# Side-chain edits in a minibinder for a GH26 domain-containing protein

The surface this binder covers on its target, a GH26 domain-containing protein from *Bifidobacterium*, is mostly helical, with contributions from strands and loops. Aliphatic and aromatic side chains form a hydrophobic patch there, bordered by charged and polar groups. The 84-residue minibinder meets this surface mainly through its first two helices.

Target sequence: MDWQVEHDKDSAELFYSTYTAQLSSKRKGMEAEGKTWNYRDILAQFITMHNKNSNVLLIWSGDWPAYSSNSDKYYVILAGEGFDSTDEAWNWCKANNYGPNDCMPIDLQ

Starting binder sequence: SQEENQRRIEENMPKYFQALLDFFEQMEKEGASEETLEKLLRSFRRFLSYLKRPDAVLTEESFRSIMSALPEEIIRRFWRLIMQ

Predicted complex (target, then binder):
């Protein structure tokens, strides 16, 4: 248990925040952005985003309480920062040059 | 030292990213199951998260611990690719 918490330190901070920003939600076989996504596409997108902002996180929605009500599970890319309001999350999106279709606040509660 | 370890990891990060992509492609070409490919993606996430730690030390032992959800043969193949 302790090593899991240490490995996911940035993720642990997000669990206790009210909001963060979601950059992507993809699963194998979904149609999005003009193509059918496979695992390599998801990994490549994460690497691209991570190179631009090293704080971004790749998570599996099945592991997070915020997504527990969804029947479908996704690989989700998050900003890696917690916010107290949706306005702060929108400002993060704008500051990092993401459009409103590519970055949005999500409620972590 | 932690500073030297982190500097070495940072210098090698592009190599690690390329190795992740290459290994994924290799496993797909070999017909790896969807379950195996999903475990690989989750293991890559844990690997990258570990490398962000200030006390991270990349050794075969720490790598095996991070990748423990994968079959040992897959772990050994991936480690060799990381270290080449």
């Amino acid at each position: 248990m302790d090593w899991q918490v240490e490995h996911d330190k940035d993720s642990a901070e997000l669990f206790y925040s009210t909001y963060t920003a979601q950059l992507s939600s993809k699963r194998k076989g979904m149609e999005a952005e003009g193509k059918t996504w496979n695992y390599r596409d998801i990994l490549a997108q994460f690497i691209t985003m991570h190179n631009k902002n090293s704080n971004v996180l790749l998570i599996w929605s099945g592991d997070w309480p915020a997504y527990s009500s969804n029947s479908d599970k996704y690989y989700v890319i998050l900003a890696g920062e917690g916010f107290d309001s949706t306005d702060e999350a929108w400002n993060w999106c704008k500051a990092n040059n993401y459009g409103p279709n590519d970055c949005m606040p999500i409620d972590l509660q | 030292s932690q500073e030297e370890n982190q500097r070495r990891i940072e210098e090698n990060m592009p190599k690690y990213f390329q190795a992740l992509l290459d290994f994924f492609e290799q496993m797909e070409k070999e017909g790896a199951s969807e379950e195996t490919l999903e475990k690989l993606l989750r293991s890559f996430r844990r690997f990258l998260s570990y490398l962000k730690r200030p006390d991270a030390v990349l050794t075969e032992e720490s790598f095996r611990s991070i990748m423990s959800a994968l079959p040992e043969e897959i772990i050994r193949r991936f480690w060799r690719l990381i270290m080449q």

The structures and the effect of each edit are computed, not measured. Each trial is compared with the reference, the best design so far.

## Trial 1: E25L

The E25L variant is predicted to be less able to bind the target. In binder helix 1, Glu25 forms a salt bridge with target Arg40. Leucine cannot pair with that charge, which may explain the loss, although no reliable placement of the variant emerges.

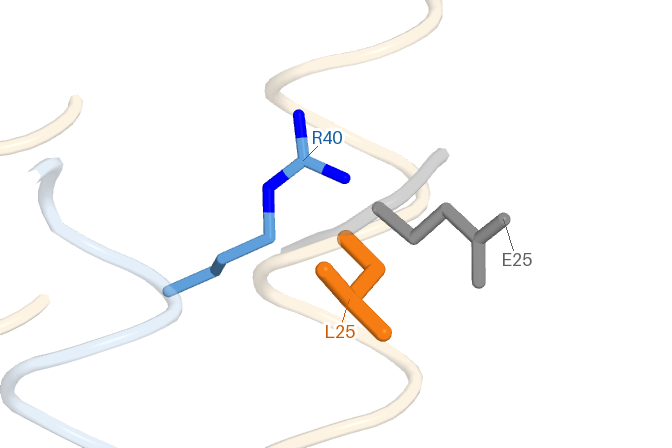
E25L beside target Arg40, with the old side chain gray, the new one orange and the target residue blue. The close-ups each come from a single predicted structure, whose polar contacts are dashed; only those that persist from model to model count as bonds in the text.

## Trial 2: E25W

According to the model, E25W likely diminishes binding. Tryptophan could in principle stack against target Arg40, but it removes the salt bridge, and the binder's position becomes uncertain. Glu25 stays.

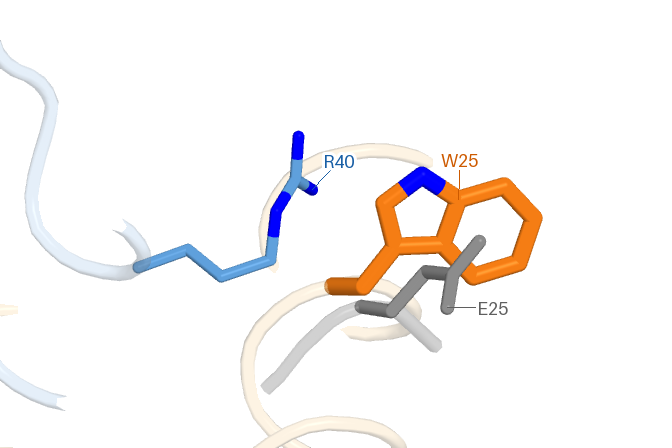
E25W beside target Arg40.

## Trial 3: F24I

With F24I, the complex is predicted to form far more readily. Phe24, in binder helix 1, rests against target Tyr39 and Leu43. Isoleucine keeps both contacts and adds target Arg40. Nearby, binder Glu25 now packs against that arginine, and binder Glu28 hydrogen-bonds to the backbone of target Tyr39. The smaller side chain may let the helix settle closer, outweighing a lost salt bridge between binder Arg53 and target Glu6. F24I is carried forward.

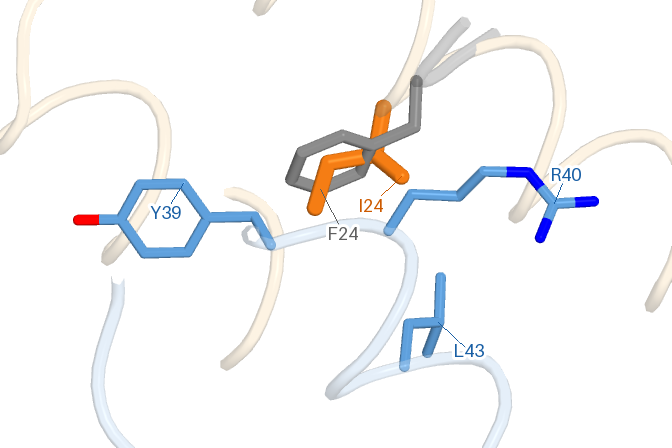
F24I with target Tyr39, Arg40 and Leu43.

## Trial 4: E34L

The prediction for E34L is a large loss of binding. Glu34, in binder helix 2, forms a salt bridge with target Lys28 and a hydrogen bond with target Tyr39. Leucine still touches the tyrosine but can make neither polar interaction. Binder Glu28 takes over the lysine, apparently without compensating, and the edit is dropped.

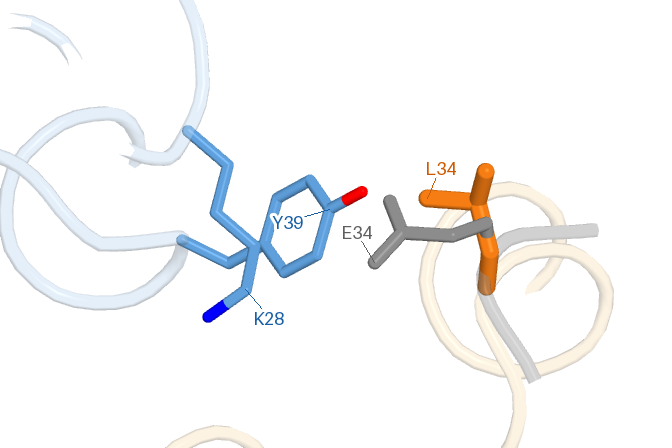
E34L with target Lys28 and Tyr39.

## Trial 5: E25W

Adding E25W to the reference, which now contains Ile24, is expected to make binding much weaker. Binder Glu25 here both packs against target Arg40 and pairs with its charge, while the tryptophan variant again cannot be placed reliably. Both replacements tried suggest that hydrophobic bulk is a poor substitute for this carboxylate.

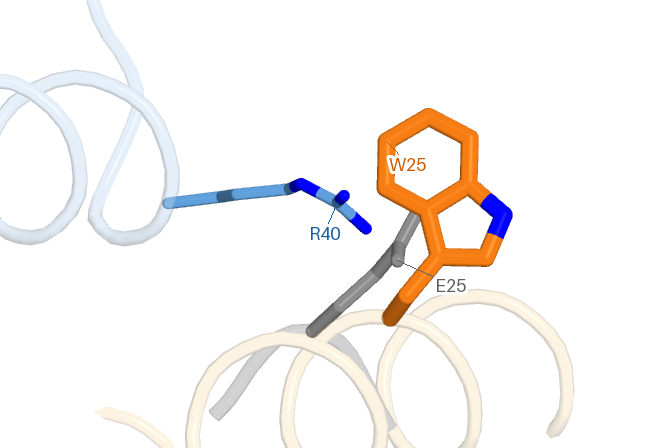
E25W next to target Arg40.

## Trial 6: F17Y

Predicted affinity is roughly maintained after F17Y. Phe17, in binder helix 1, lies against target Ile47. Tyrosine preserves this contact, touches target Asn51 and hydrogen-bonds to target His50. Binder Lys52 meanwhile loses its hold on that histidine, so the changes may cancel. The reference is unchanged.

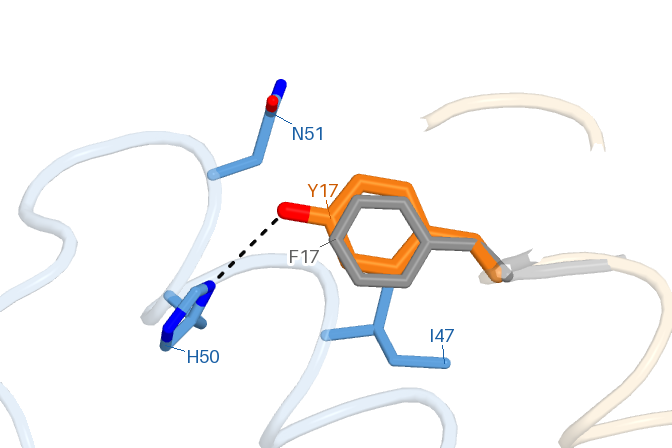
F17Y with target Ile47, His50 and Asn51.

## Trial 7: R45A

The R45A variant is predicted to be better able to bind the target. From binder helix 2, Arg45 makes a salt bridge with target Asp8, hydrogen-bonds to target Ser11 and touches target Leu58. Alanine gives up the polar interactions and sits against target Phe46 and Leu58, while binder Leu41 gains contact with target Ile42. A methyl group probably fits this hydrophobic spot better than a long, charged chain. R45A joins the reference.

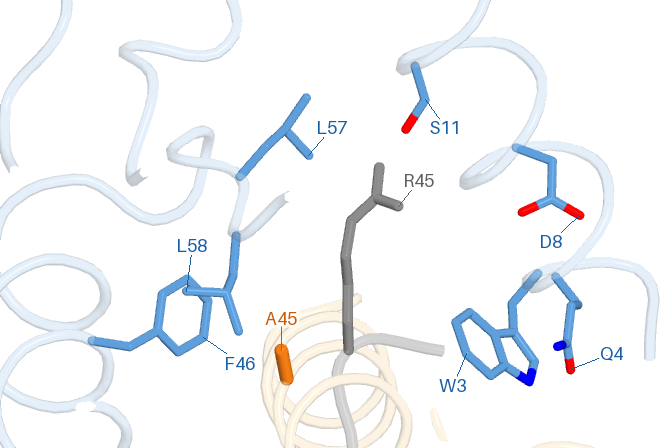
R45A with target Trp3, Gln4, Asp8, Ser11, Phe46, Leu57 and Leu58.

## Trial 8: I66E

The model indicates that I66E likely diminishes binding sharply. Ile66, in binder helix 3, lies against target Trp3. Glutamate instead touches and hydrogen-bonds to target His7, and binder Leu21 loses contact with target Ala44. The new bond seems a poor exchange for nonpolar cover of the indole ring, and Ile66 is retained.

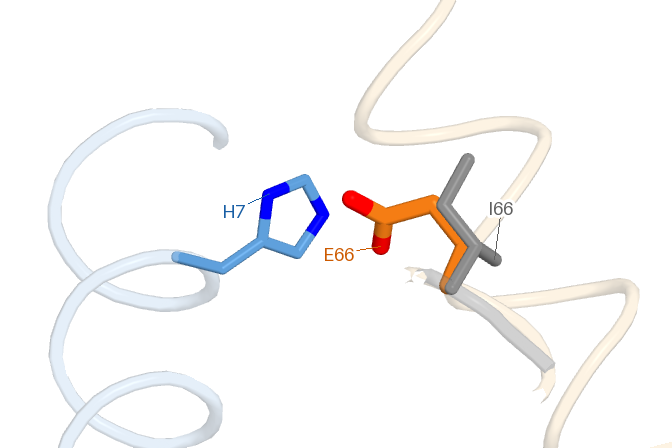
I66E near target His7, with the old binder superimposed on the new pose.

## Trial 9: E38D

With E38D, the complex is expected to form about as readily as before. Glu38, in binder helix 2, touches target Tyr75. The shorter aspartate hydrogen-bonds to that tyrosine and contacts target Tyr39. However, the binder shifts, and its Leu21 leaves target Arg40 and Ala44, perhaps offsetting the gains. The edit is not kept.

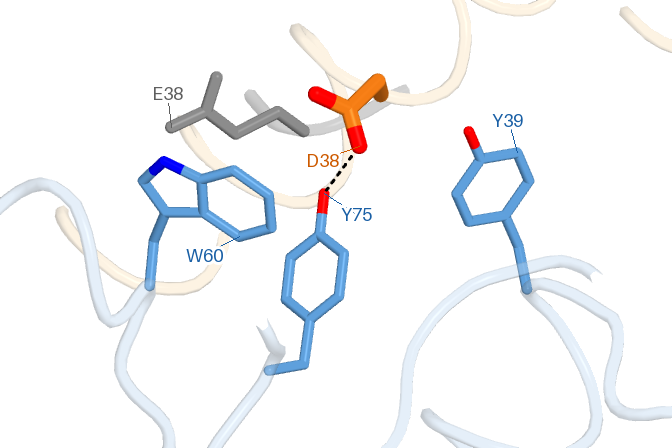
E38D with target Tyr39, Trp60 and Tyr75.

## Trial 10: L21Q

The prediction for L21Q is essentially no change in binding. Leu21, in binder helix 1, spans target Arg40, Leu43, Ala44 and Ile47, of which glutamine keeps only Leu43 and Ile47. The binder also moves, bringing its Phe17 onto target Phe46 and His50 and its Leu20 onto target Leu43. These neighbours may make up the difference. Leu21 remains.

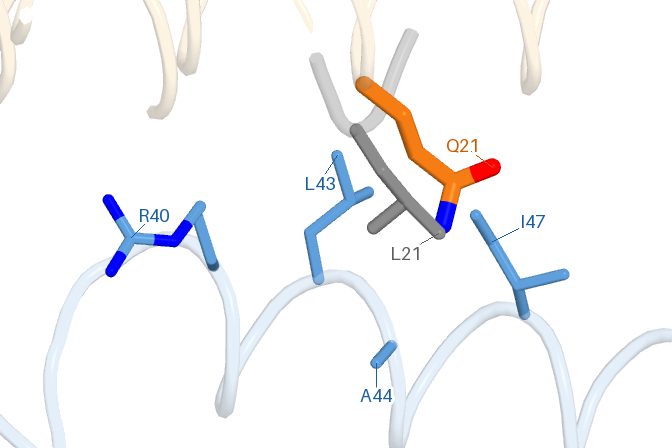
L21Q with target Arg40, Leu43, Ala44 and Ile47.

## Trial 11: A45M

Adding A45M is expected to make binding weaker. Methionine touches the same target residues as alanine, Phe46 and Leu58, so its own contacts do not explain the result. Along helix 2, binder Glu38 loses target Tyr75 and binder Leu41 loses target Tyr39, suggesting that the extra bulk disturbs how the helix sits. Ala45 stays.

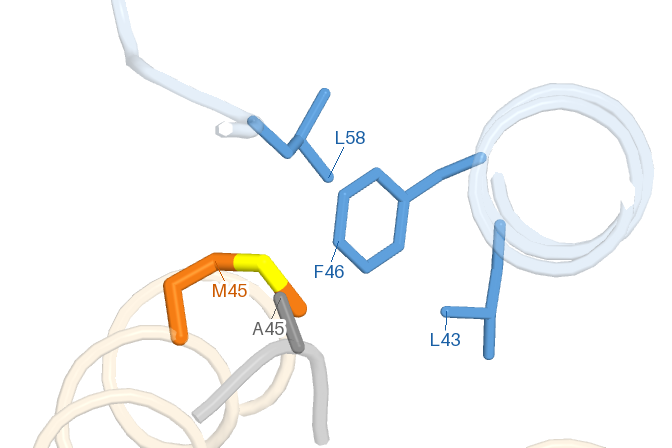
A45M with target Leu43, Phe46 and Leu58.

## Trial 12: D55N

Computed affinity holds about level after D55N. Position 55 lies in a binder loop, where neither aspartate nor asparagine makes lasting contact with the target. Its charge therefore seems to matter little, although binder Arg53 loses contact with target Trp3. The edit is set aside.

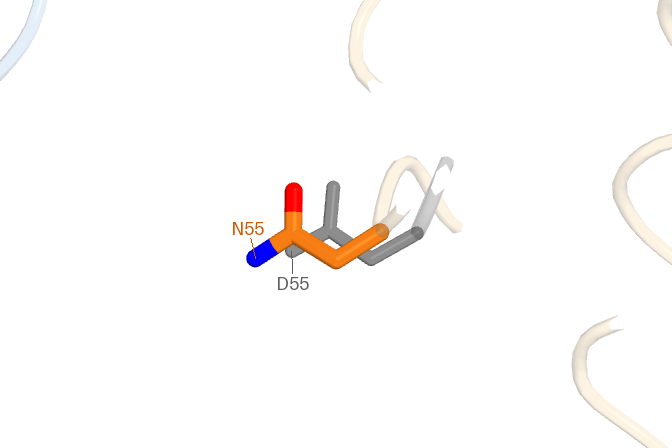
D55N, with no target residue close enough to be drawn.

## Trial 13: A45W

The A45W variant is predicted to be far less able to bind the target. Tryptophan keeps alanine's contact with target Phe46 but trades target Leu58 for His7 and Leu57. Binder Leu48 also parts from target Ile47. With arginine, methionine and tryptophan all ranking below alanine, this site appears to have little room for a large side chain.

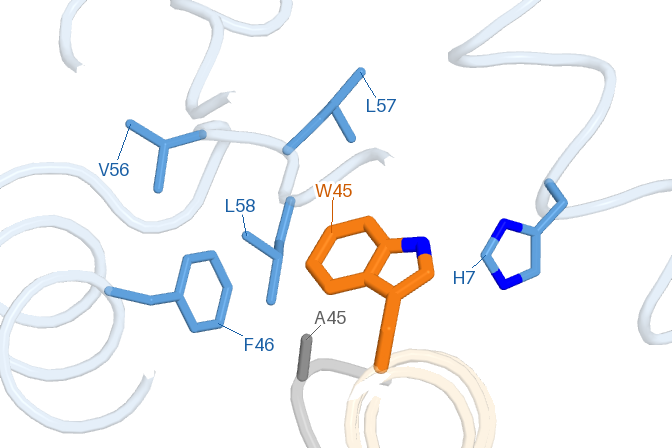
A45W with target His7, Phe46, Val56, Leu57 and Leu58.

## Trial 14: F17Q

By the model's account, F17Q likely enhances binding. In the current reference, binder Phe17 touches target Ile47 and Asn51. Glutamine still lies against the isoleucine and forms a hydrogen bond with the asparagine, while binder Glu38 gains one with target Tyr39. A flexible amide may suit this boundary between nonpolar and polar surface better than either aromatic ring tried. F17Q is carried forward.

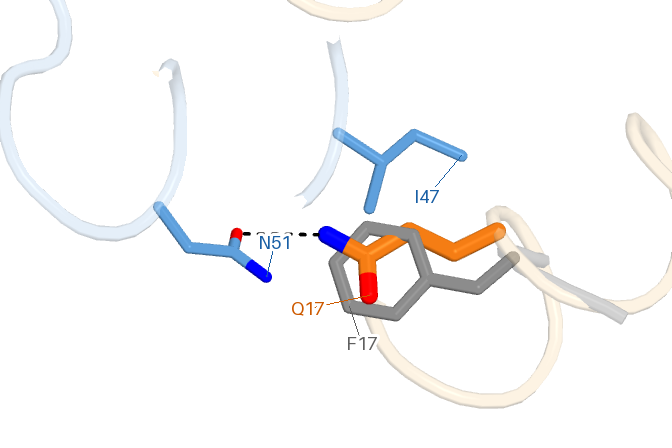
F17Q with target Ile47 and Asn51.

## Trial 15: E38D

With E38D in the Gln17 reference, the complex is predicted to form about as readily as without it. Binder Glu38 now touches and hydrogen-bonds to target Tyr39, and aspartate transfers both interactions to target Tyr75. Binder Glu28 picks up target Tyr39, while binder Glu34 loses its salt bridge to target Lys28. The exchange appears even, and Glu38 stays.

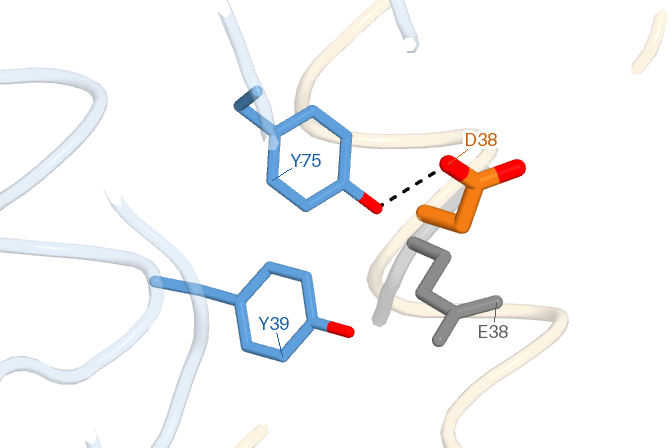
E38D with target Tyr39 and Tyr75.

## Trial 16: L37W

The prediction for L37W is a loss of binding strength. Leu37, in binder helix 2, rests on target Tyr39, whereas tryptophan reaches to target Arg40 and Leu43. The binder shifts, and its Leu21 loses those same two residues. The large ring may displace existing packing more than it adds any, and the edit is dropped.

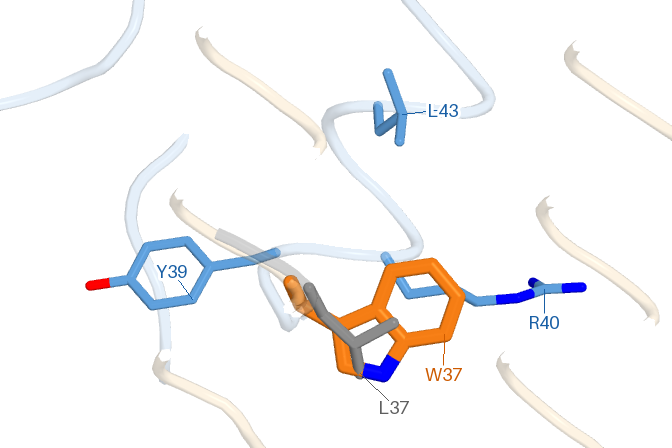
L37W with target Tyr39, Arg40 and Leu43, with the old binder superimposed on the new pose.

## F24I, R45A and F17Q together

The best design combines F24I, R45A and F17Q. It ranks far above the start in predicted binding, and its interface is modelled with confidence.

Final binder sequence: SQEENQRRIEENMPKYQQALLDFIEQMEKEGASEETLEKLLRSFARFLSYLKRPDAVLTEESFRSIMSALPEEIIRRFWRLIMQ

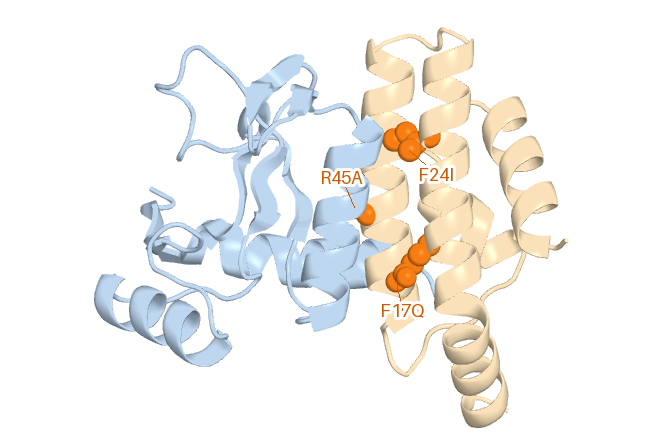
The final complex, with the target pale blue, the binder pale orange and the side chains that differ from the start as orange spheres.

The predictions favor a nonpolar centre, with binder Leu21, Leu41, Phe44 and Leu48 covering the patch around target Leu43, Phe46, Ile47 and Leu58. Modest size matters around it: the binder does best with isoleucine at 24, leucine at 37 and alanine at 45. Binder Ile66 extends the nonpolar contact to target Trp3.

At the rim, the predictions favor polar partners: binder Glu25 for target Arg40, binder Glu34 for target Lys28 and Tyr39, and binder Gln17 for target Asn51. The binder tolerates either acid at 38, glutamine at 21 and asparagine at 55. The changes predicted to weaken binding, and so to be avoided, are hydrophobic replacements for its glutamates at 25 and 34, added bulk at 37 or 45, and an acid at 66.